# Side-chain requirements of a minibinder against a Priestia PTS EIIA type-2 domain

The binder covers a mixed surface on its target, a PTS EIIA type-2 domain-containing protein from Priestia. A loop bearing isoleucine and phenylalanine lies beside a largely nonpolar helix face, with histidines, an arginine and several acidic residues nearby. All structures and outcomes described here are computed, and none comes from an experiment.

Target sequence: MIEKELLVIDEAFKNKEELIYSLSQKANELGKVSQISHYMQSVLKREEECSTAIGFSVAIPHGKSESVKIPFVAFARPQPFIQWDNNEEEIKLVFLIGVPKEQEGTVHLKILANISRKLIDEEFRLSLLKASSKEELYGLLTEAVQS

Starting binder sequence: MSAAARREALRLIELPEETYREMVRRLGGRDYVRRLRAAVREGRRIYERAAAELRREIRRARGERRRRLEEALREIEMAYFEFKLRLIVVRDAR

In the starting model, binder helix 3 lays M78, F81 and L85 across the patch formed by target I54, F56, S116 and I120, while its D92 meets target R46, H62 and H108. Helix 2 runs past target E48, E49, C50 and E88, and helix 1 rests on target L109 and A113. Each variant is compared with the parent sequence, the best design so far, and its mutations are kept only if it ranks better.

## R37→Y and F81→H

With R37→Y and F81→H, predicted affinity falls sharply. In the parent sequence, R37 hydrogen-bonds to the backbone of target E48, and F81 lies against target I54, F56, S116 and I120. The variant has no reliable pose, so neither mutation can be singled out.

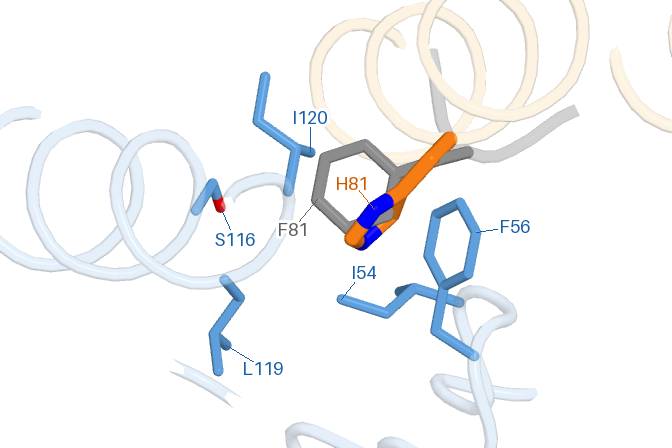
Binder F81→H beside target I54, F56, S116 and I120, with the old side chain gray, the new one orange and target residues blue. Each close-up shows one of several predicted models, with close polar atoms joined by dashes; only those that persist from model to model count as bonds in the text.

## A9→S, I13→W and R44→P

The variant carrying A9→S, I13→W and R44→P ranks far worse. Binder A9 and I13 originally touch target L109 and A113, and R44 forms a salt bridge with target E88. No dependable pose emerges. Proline removes the charge and may disturb helix 2, although the other mutations could also contribute.

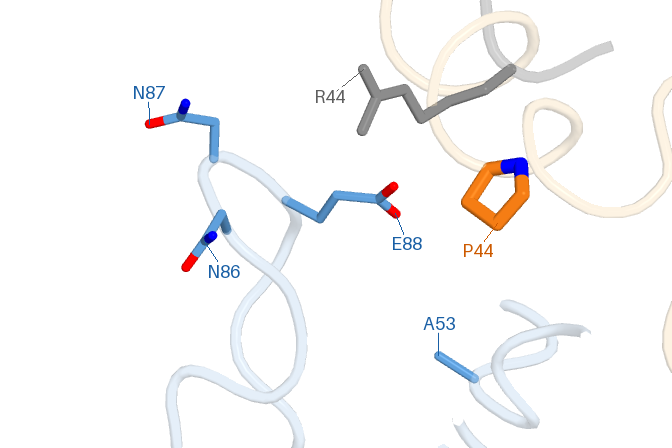
Binder R44→P near target A53, N87 and E88, with the variant laid onto the parent pose.

## A9→L and L36→D

Combining A9→L with L36→D sends computed binding far down. The original side chains meet target L109 and C50, respectively, and the new ones cannot be placed with confidence. Leucine may crowd the space alanine occupies, and burying aspartate against a cysteine is probably costly.

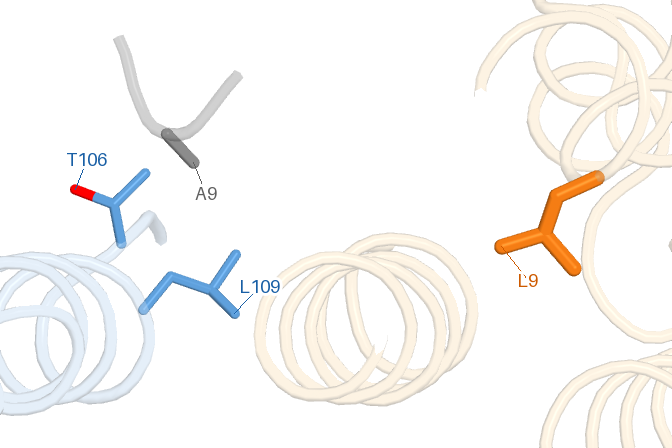
Binder A9→L near target T106 and L109, with the variant laid onto the parent pose.

## M1→V and L12→F

M1→V with L12→F comes out far behind in the prediction. Binder M1 originally touches target G105, while L12 rests on target A113 and makes a backbone hydrogen bond to R117. Neither replacement keeps a steady contact. Binder A9, I13 and I88 also lose packing, which suggests a disturbance extending beyond the mutated sites.

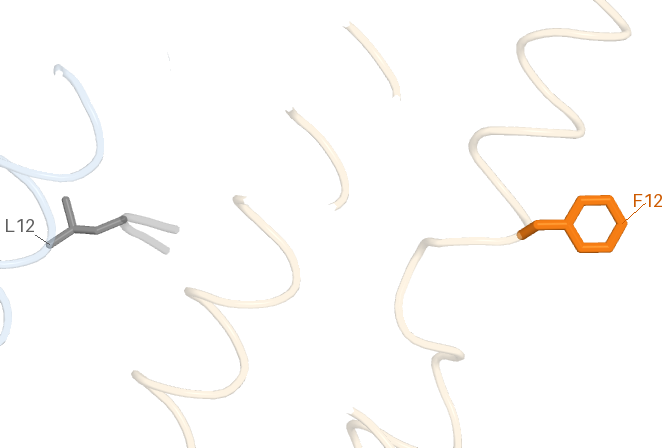
Binder L12→F, with the old binder laid onto the new pose and no target residue close enough to draw.

## E77→M and L85→H

The pair E77→M and L85→H is far inferior by the score. In the parent sequence, E77 lies against target F56 and L85 against target S116. The variant's placement is uncertain. Histidine may fit poorly where an aliphatic side chain sits, but its effect is not separated from that of methionine.

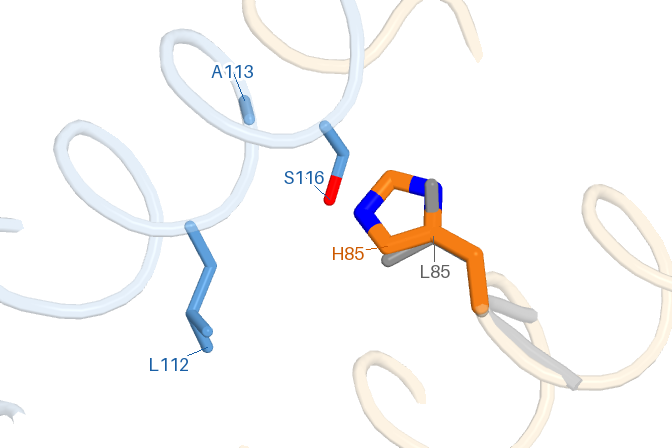
Binder L85→H beside target L112, A113 and S116.

## M1→Y, L12→E and F81→S

Predicted affinity drops steeply with M1→Y, L12→E and F81→S. These mutations replace the residues touching target G105, A113 and the patch around I54, and no convincing complex results. Serine is plausibly too small to cover that patch, while glutamate brings charge to a nonpolar contact.

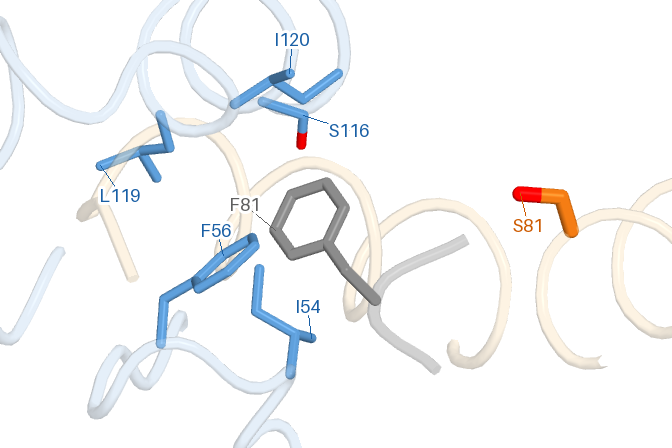
Binder F81→S near target I54, F56, S116 and I120, with the variant laid onto the parent pose.

## L85→R and I88→S

Together, L85→R and I88→S rank far worse. Binder L85 and I88 occupy successive turns of helix 3, against target S116 and T52. The model gives no trustworthy new contacts, but exchanging both for polar residues probably breaks up the helix's nonpolar face.

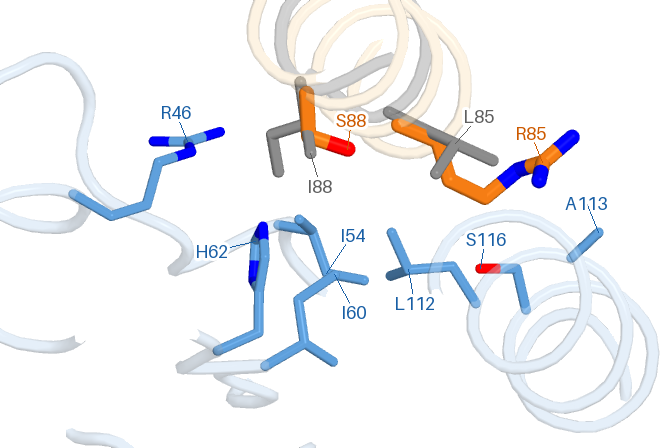
Binder L85→R and I88→S near target I54, I60, H62 and S116, with the variant laid onto the parent pose.

## E77→Y, I88→L and D92→L

Computed binding goes down with E77→Y, I88→L and D92→L. In a shifted pose, Y77 lies on target G55 and F56 and hydrogen-bonds to the F56 backbone, while L88 reaches target I60 and H62 as well as T52. Binder L92 touches target H62 and L112, but lacks the aspartate's salt bridge to R46 and hydrogen bonds to H62 and H108. Helix 1 also loses packing. The added contacts apparently do not repay these losses.

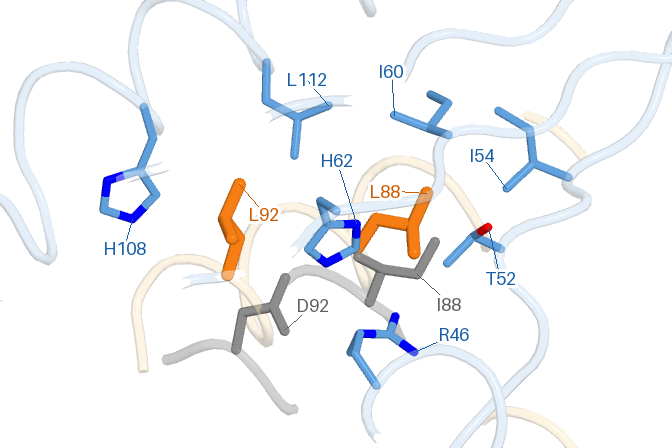
Binder D92→L and I88→L among target R46, T52, I60, H62, H108 and L112.

## L12→Y and V33→N

L12→Y and V33→N put the variant far behind in the prediction. Binder L12 and V33 normally sit against target A113 and E49. With no reliable pose, the contacts cannot say whether the bulkier tyrosine or the more polar asparagine is responsible.

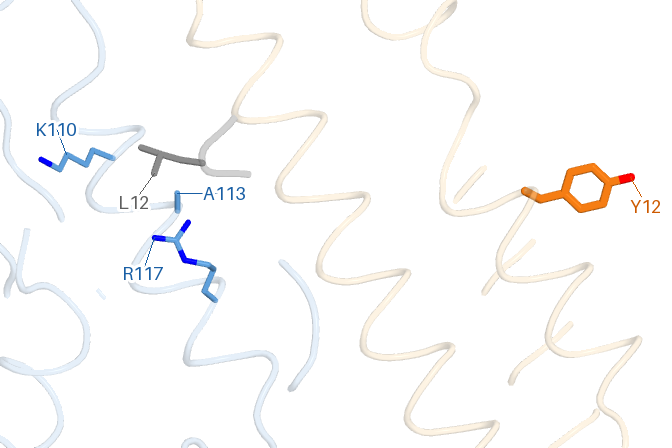
Binder L12→Y near target K110, A113 and R117, with the variant laid onto the parent pose.

## L10→Y and L12→V

After L10→Y and L12→V, predicted affinity falls a long way. Position 10 has no steady target contact before or after. Valine loses the leucine's contacts with target A113 and R117, and binder A9 leaves target L109. A shorter, β-branched residue may seat helix 1 less well, though an indirect effect of tyrosine remains possible.

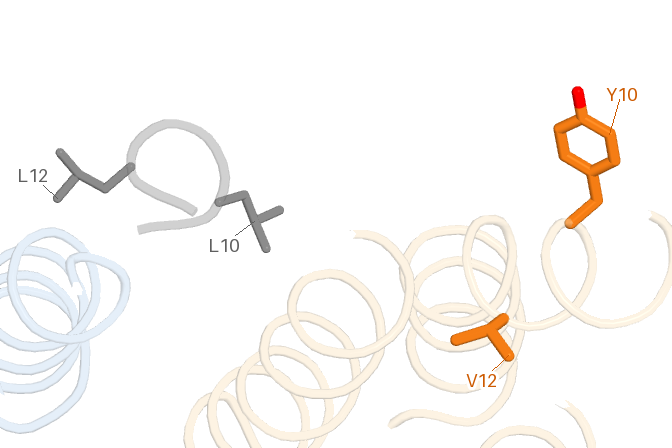
Binder L10→Y and L12→V, with the old binder laid onto the new pose and no target residue near enough to draw.

## V33→A, V40→A and F81→R

The combination of V33→A, V40→A and F81→R is far inferior by the score. Binder V33 originally meets target E49, V40 grazes target C50, and F81 covers the patch around target I54. No pose is well supported. The alanines may thin the packing, while arginine would bring charge onto a mostly nonpolar surface.

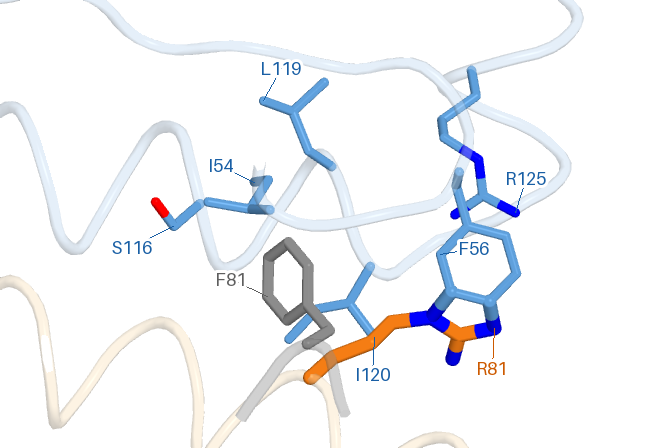
Binder F81→R beside target I54, F56, I120 and R125.

## A9→E, R91→Y and D92→H

With A9→E, R91→Y and D92→H, the design ranks worse. The pose shifts, and E9 loses the alanine's contact with target L109. Binder R91 had paired with target E49 while lying close to the like-charged R46; Y91 instead rests on target R46 and H62. Binder H92 touches target H62 and L112 and makes a backbone hydrogen bond to K64. Losing the aspartate's polar network is again a plausible cost, although packing on target A113 and E88 disappears too.

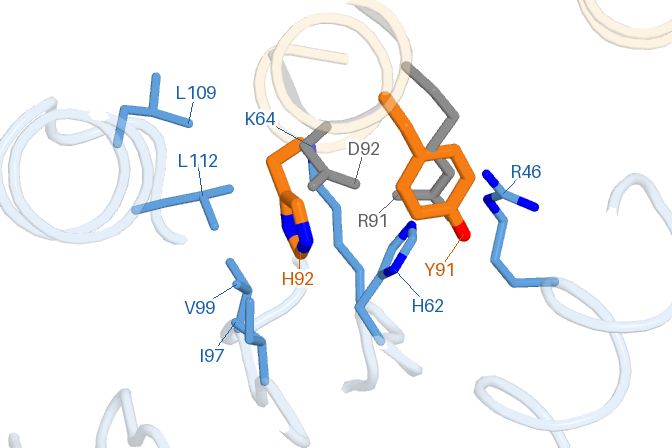
Binder R91→Y and D92→H near target R46, H62, K64 and L112, with the old binder laid onto the new pose.

## L36→Y, F81→Q and I88→L

Computed binding goes down sharply for L36→Y, F81→Q and I88→L. The original residues contact target C50, the I54 patch and T52, respectively, and the variant cannot be positioned reliably. Flexible glutamine may substitute poorly for a flat ring, or tyrosine may crowd target C50.

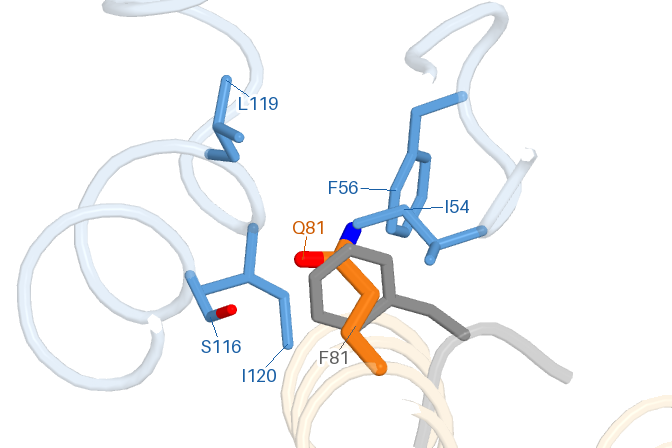
Binder F81→Q beside target I54, F56, S116 and I120.

## A9→S, Y80→D and K84→N

A9→S, Y80→D and K84→N together come out far behind in the prediction. In the parent sequence, A9 touches target L109, Y80 brushes target E88, and K84 lies on target I54 while hydrogen-bonding to the A53 backbone. The new pose is unresolved. Aspartate may repel target E88, and asparagine may lack the lysine's reach.

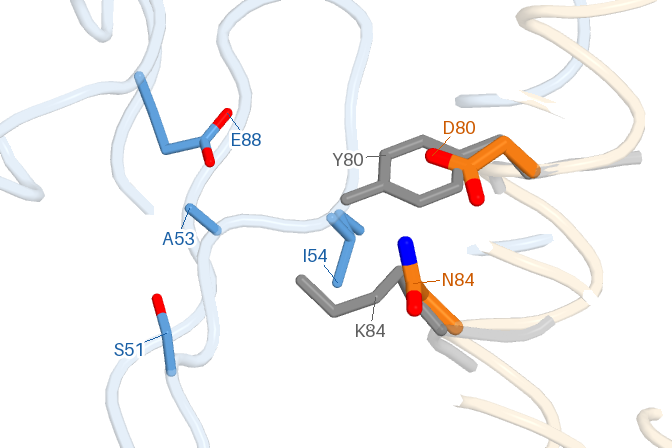
Binder Y80→D and K84→N near target S51, A53, I54 and E88.

## E48→R, L85→I and R91→M

With E48→R, L85→I and R91→M, predicted affinity rises, and this variant becomes the parent sequence. Binder E48 had no steady contact, whereas R48 lies against target E88 and hydrogen-bonds to its backbone. Binder I85 keeps the contact with target S116 and adds I54. Binder M91 gives up the salt bridge to target E49, but fits against target R46, E49 and C50 without placing a positive charge beside R46.

Elsewhere, binder R44 moves its packing from target E88 to D85 and E89 and gains a salt bridge with D85, while binder V33 leaves target E49. Better charge matching and fuller packing may both help, but no mutation is isolated.

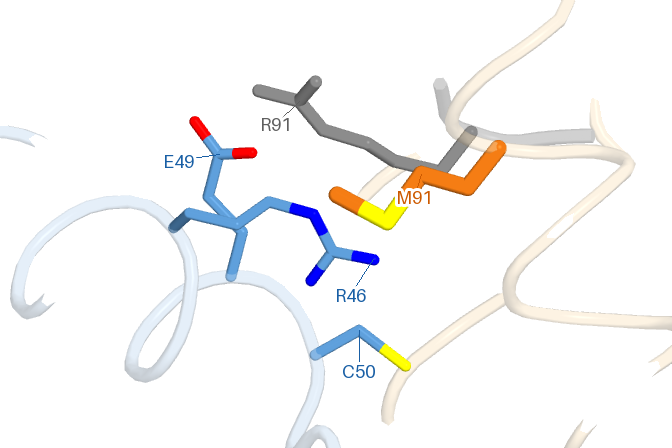
Binder R91→M beside target R46, E49 and C50.

## Y80→R and F81→W

Y80→R with F81→W is inferior to the new parent sequence by the score. Binder Y80 had rested on target G55 and E89 and hydrogen-bonded to E89; R80 instead forms a salt bridge with target E88, as does binder R48. Binder W81 keeps the phenylalanine's contacts and adds target G55, but binder R44 loses target D85 and E89. The cost may lie in this rearrangement at the acidic loop, though tryptophan's bulk cannot be excluded.

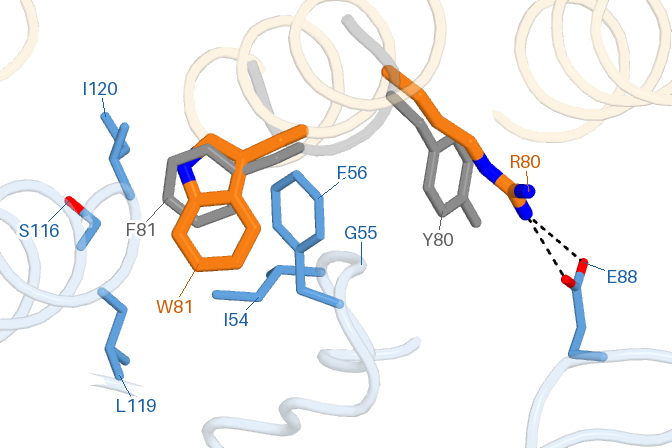
Binder Y80→R and F81→W among target I54, G55, F56, E88 and I120.

## F81→R and E82→D

Predicted affinity falls steeply with F81→R and E82→D. Binder F81 sits against target I54, F56, S116, L119 and I120, whereas E82 has no persistent contact. As in the earlier variant with R81, no credible pose appears. This suggests that arginine suits the patch poorly, although aspartate could also weaken helix 3.

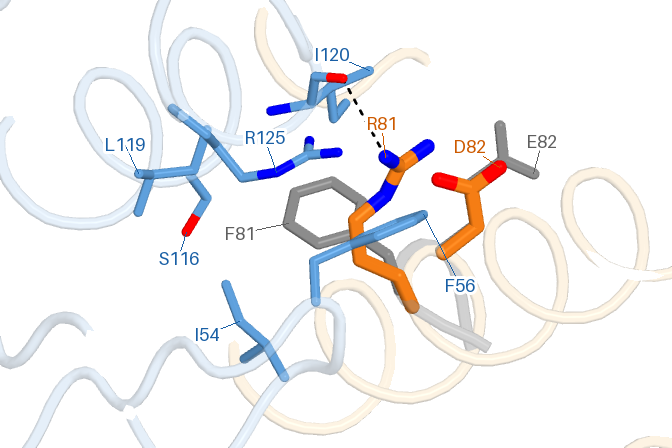
Binder F81→R and E82→D near target I54, F56, I120 and R125.

## V40→S and F81→H

The variant with V40→S and F81→H comes out ahead in the prediction, and both mutations are kept. Binder V40 only grazes target C50, and S40 lightly touches C50 and S51. Binder H81 gives up target L119 and I120, but stays against I54, F56 and S116 and adds hydrogen bonds to the I54 backbone and to S116. Binder V33 regains target E49, while binder L12, L36 and K84 lose contacts with target R117, C50 and S51, respectively.

Histidine plausibly preserves ring packing while satisfying polar groups within the patch. Yet the same mutation ranks far worse alongside R37→Y in the starting sequence, so either R37→Y causes that loss or histidine's value depends on the surrounding residues.

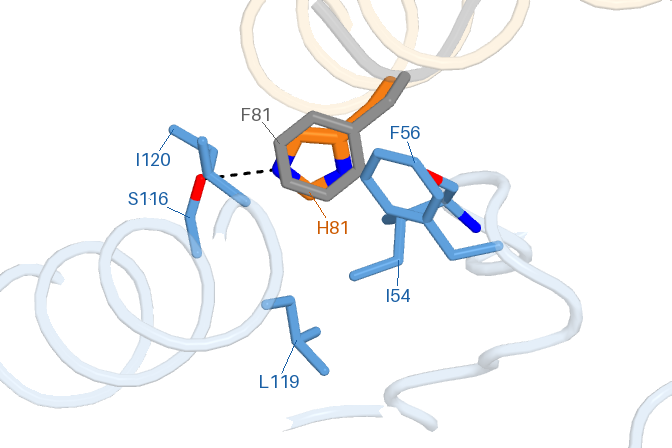
Binder F81→H beside target I54, F56, S116, L119 and I120.

## The resulting design and the target's preferences

The best design carries V40→S, E48→R, F81→H, L85→I and R91→M. It ranks far better than the starting sequence, and its interface is predicted with confidence.

Final binder sequence: MSAAARREALRLIELPEETYREMVRRLGGRDYVRRLRAASREGRRIYRRAAAELRREIRRARGERRRRLEEALREIEMAYHEFKIRLIVVMDAR

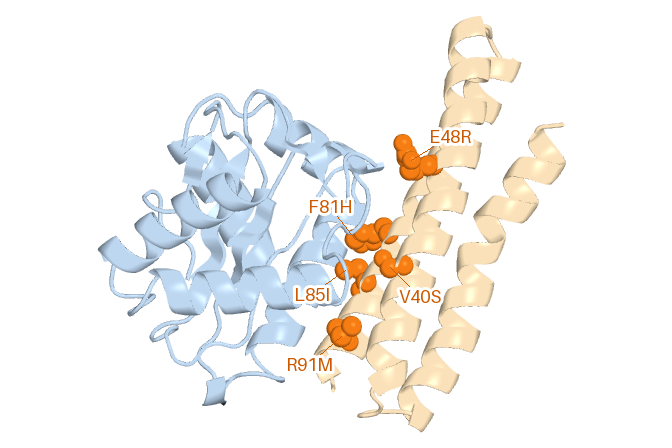
The whole final complex, with the target pale blue, the binder pale orange and side chains that differ from the start as orange spheres.

Because every variant combines mutations, preferences at single positions are inferences. The predictions favor an interface carried by binder helix 3. E77 and M78 cover target F56, Y80 reaches target G55 and E89, and K84 bonds to the backbone of target A53. Position 81 appears to suit a compact ring, with hydrogen-bonding histidine in the best design. Aliphatic residues at 85 and 88 cover target I54, S116 and T52, an uncharged methionine at 91 sits beside target R46, and aspartate at 92 engages target R46, H62 and H108.

On helix 2, the predictions favor arginines: R37 toward the backbone of target E48 and E49, and R44 and R48 toward the acidic loop around target D85 and E88. Helix 1 is not part of the confident final interface, but every variant replacing L12 ranks far worse, so leucine is the cautious choice there. The predictions disfavor variants with arginine, serine or glutamine at 81, polar residues at 85 or 88, aspartate at 36 or 80, proline at 44, or the loss of aspartate at 92.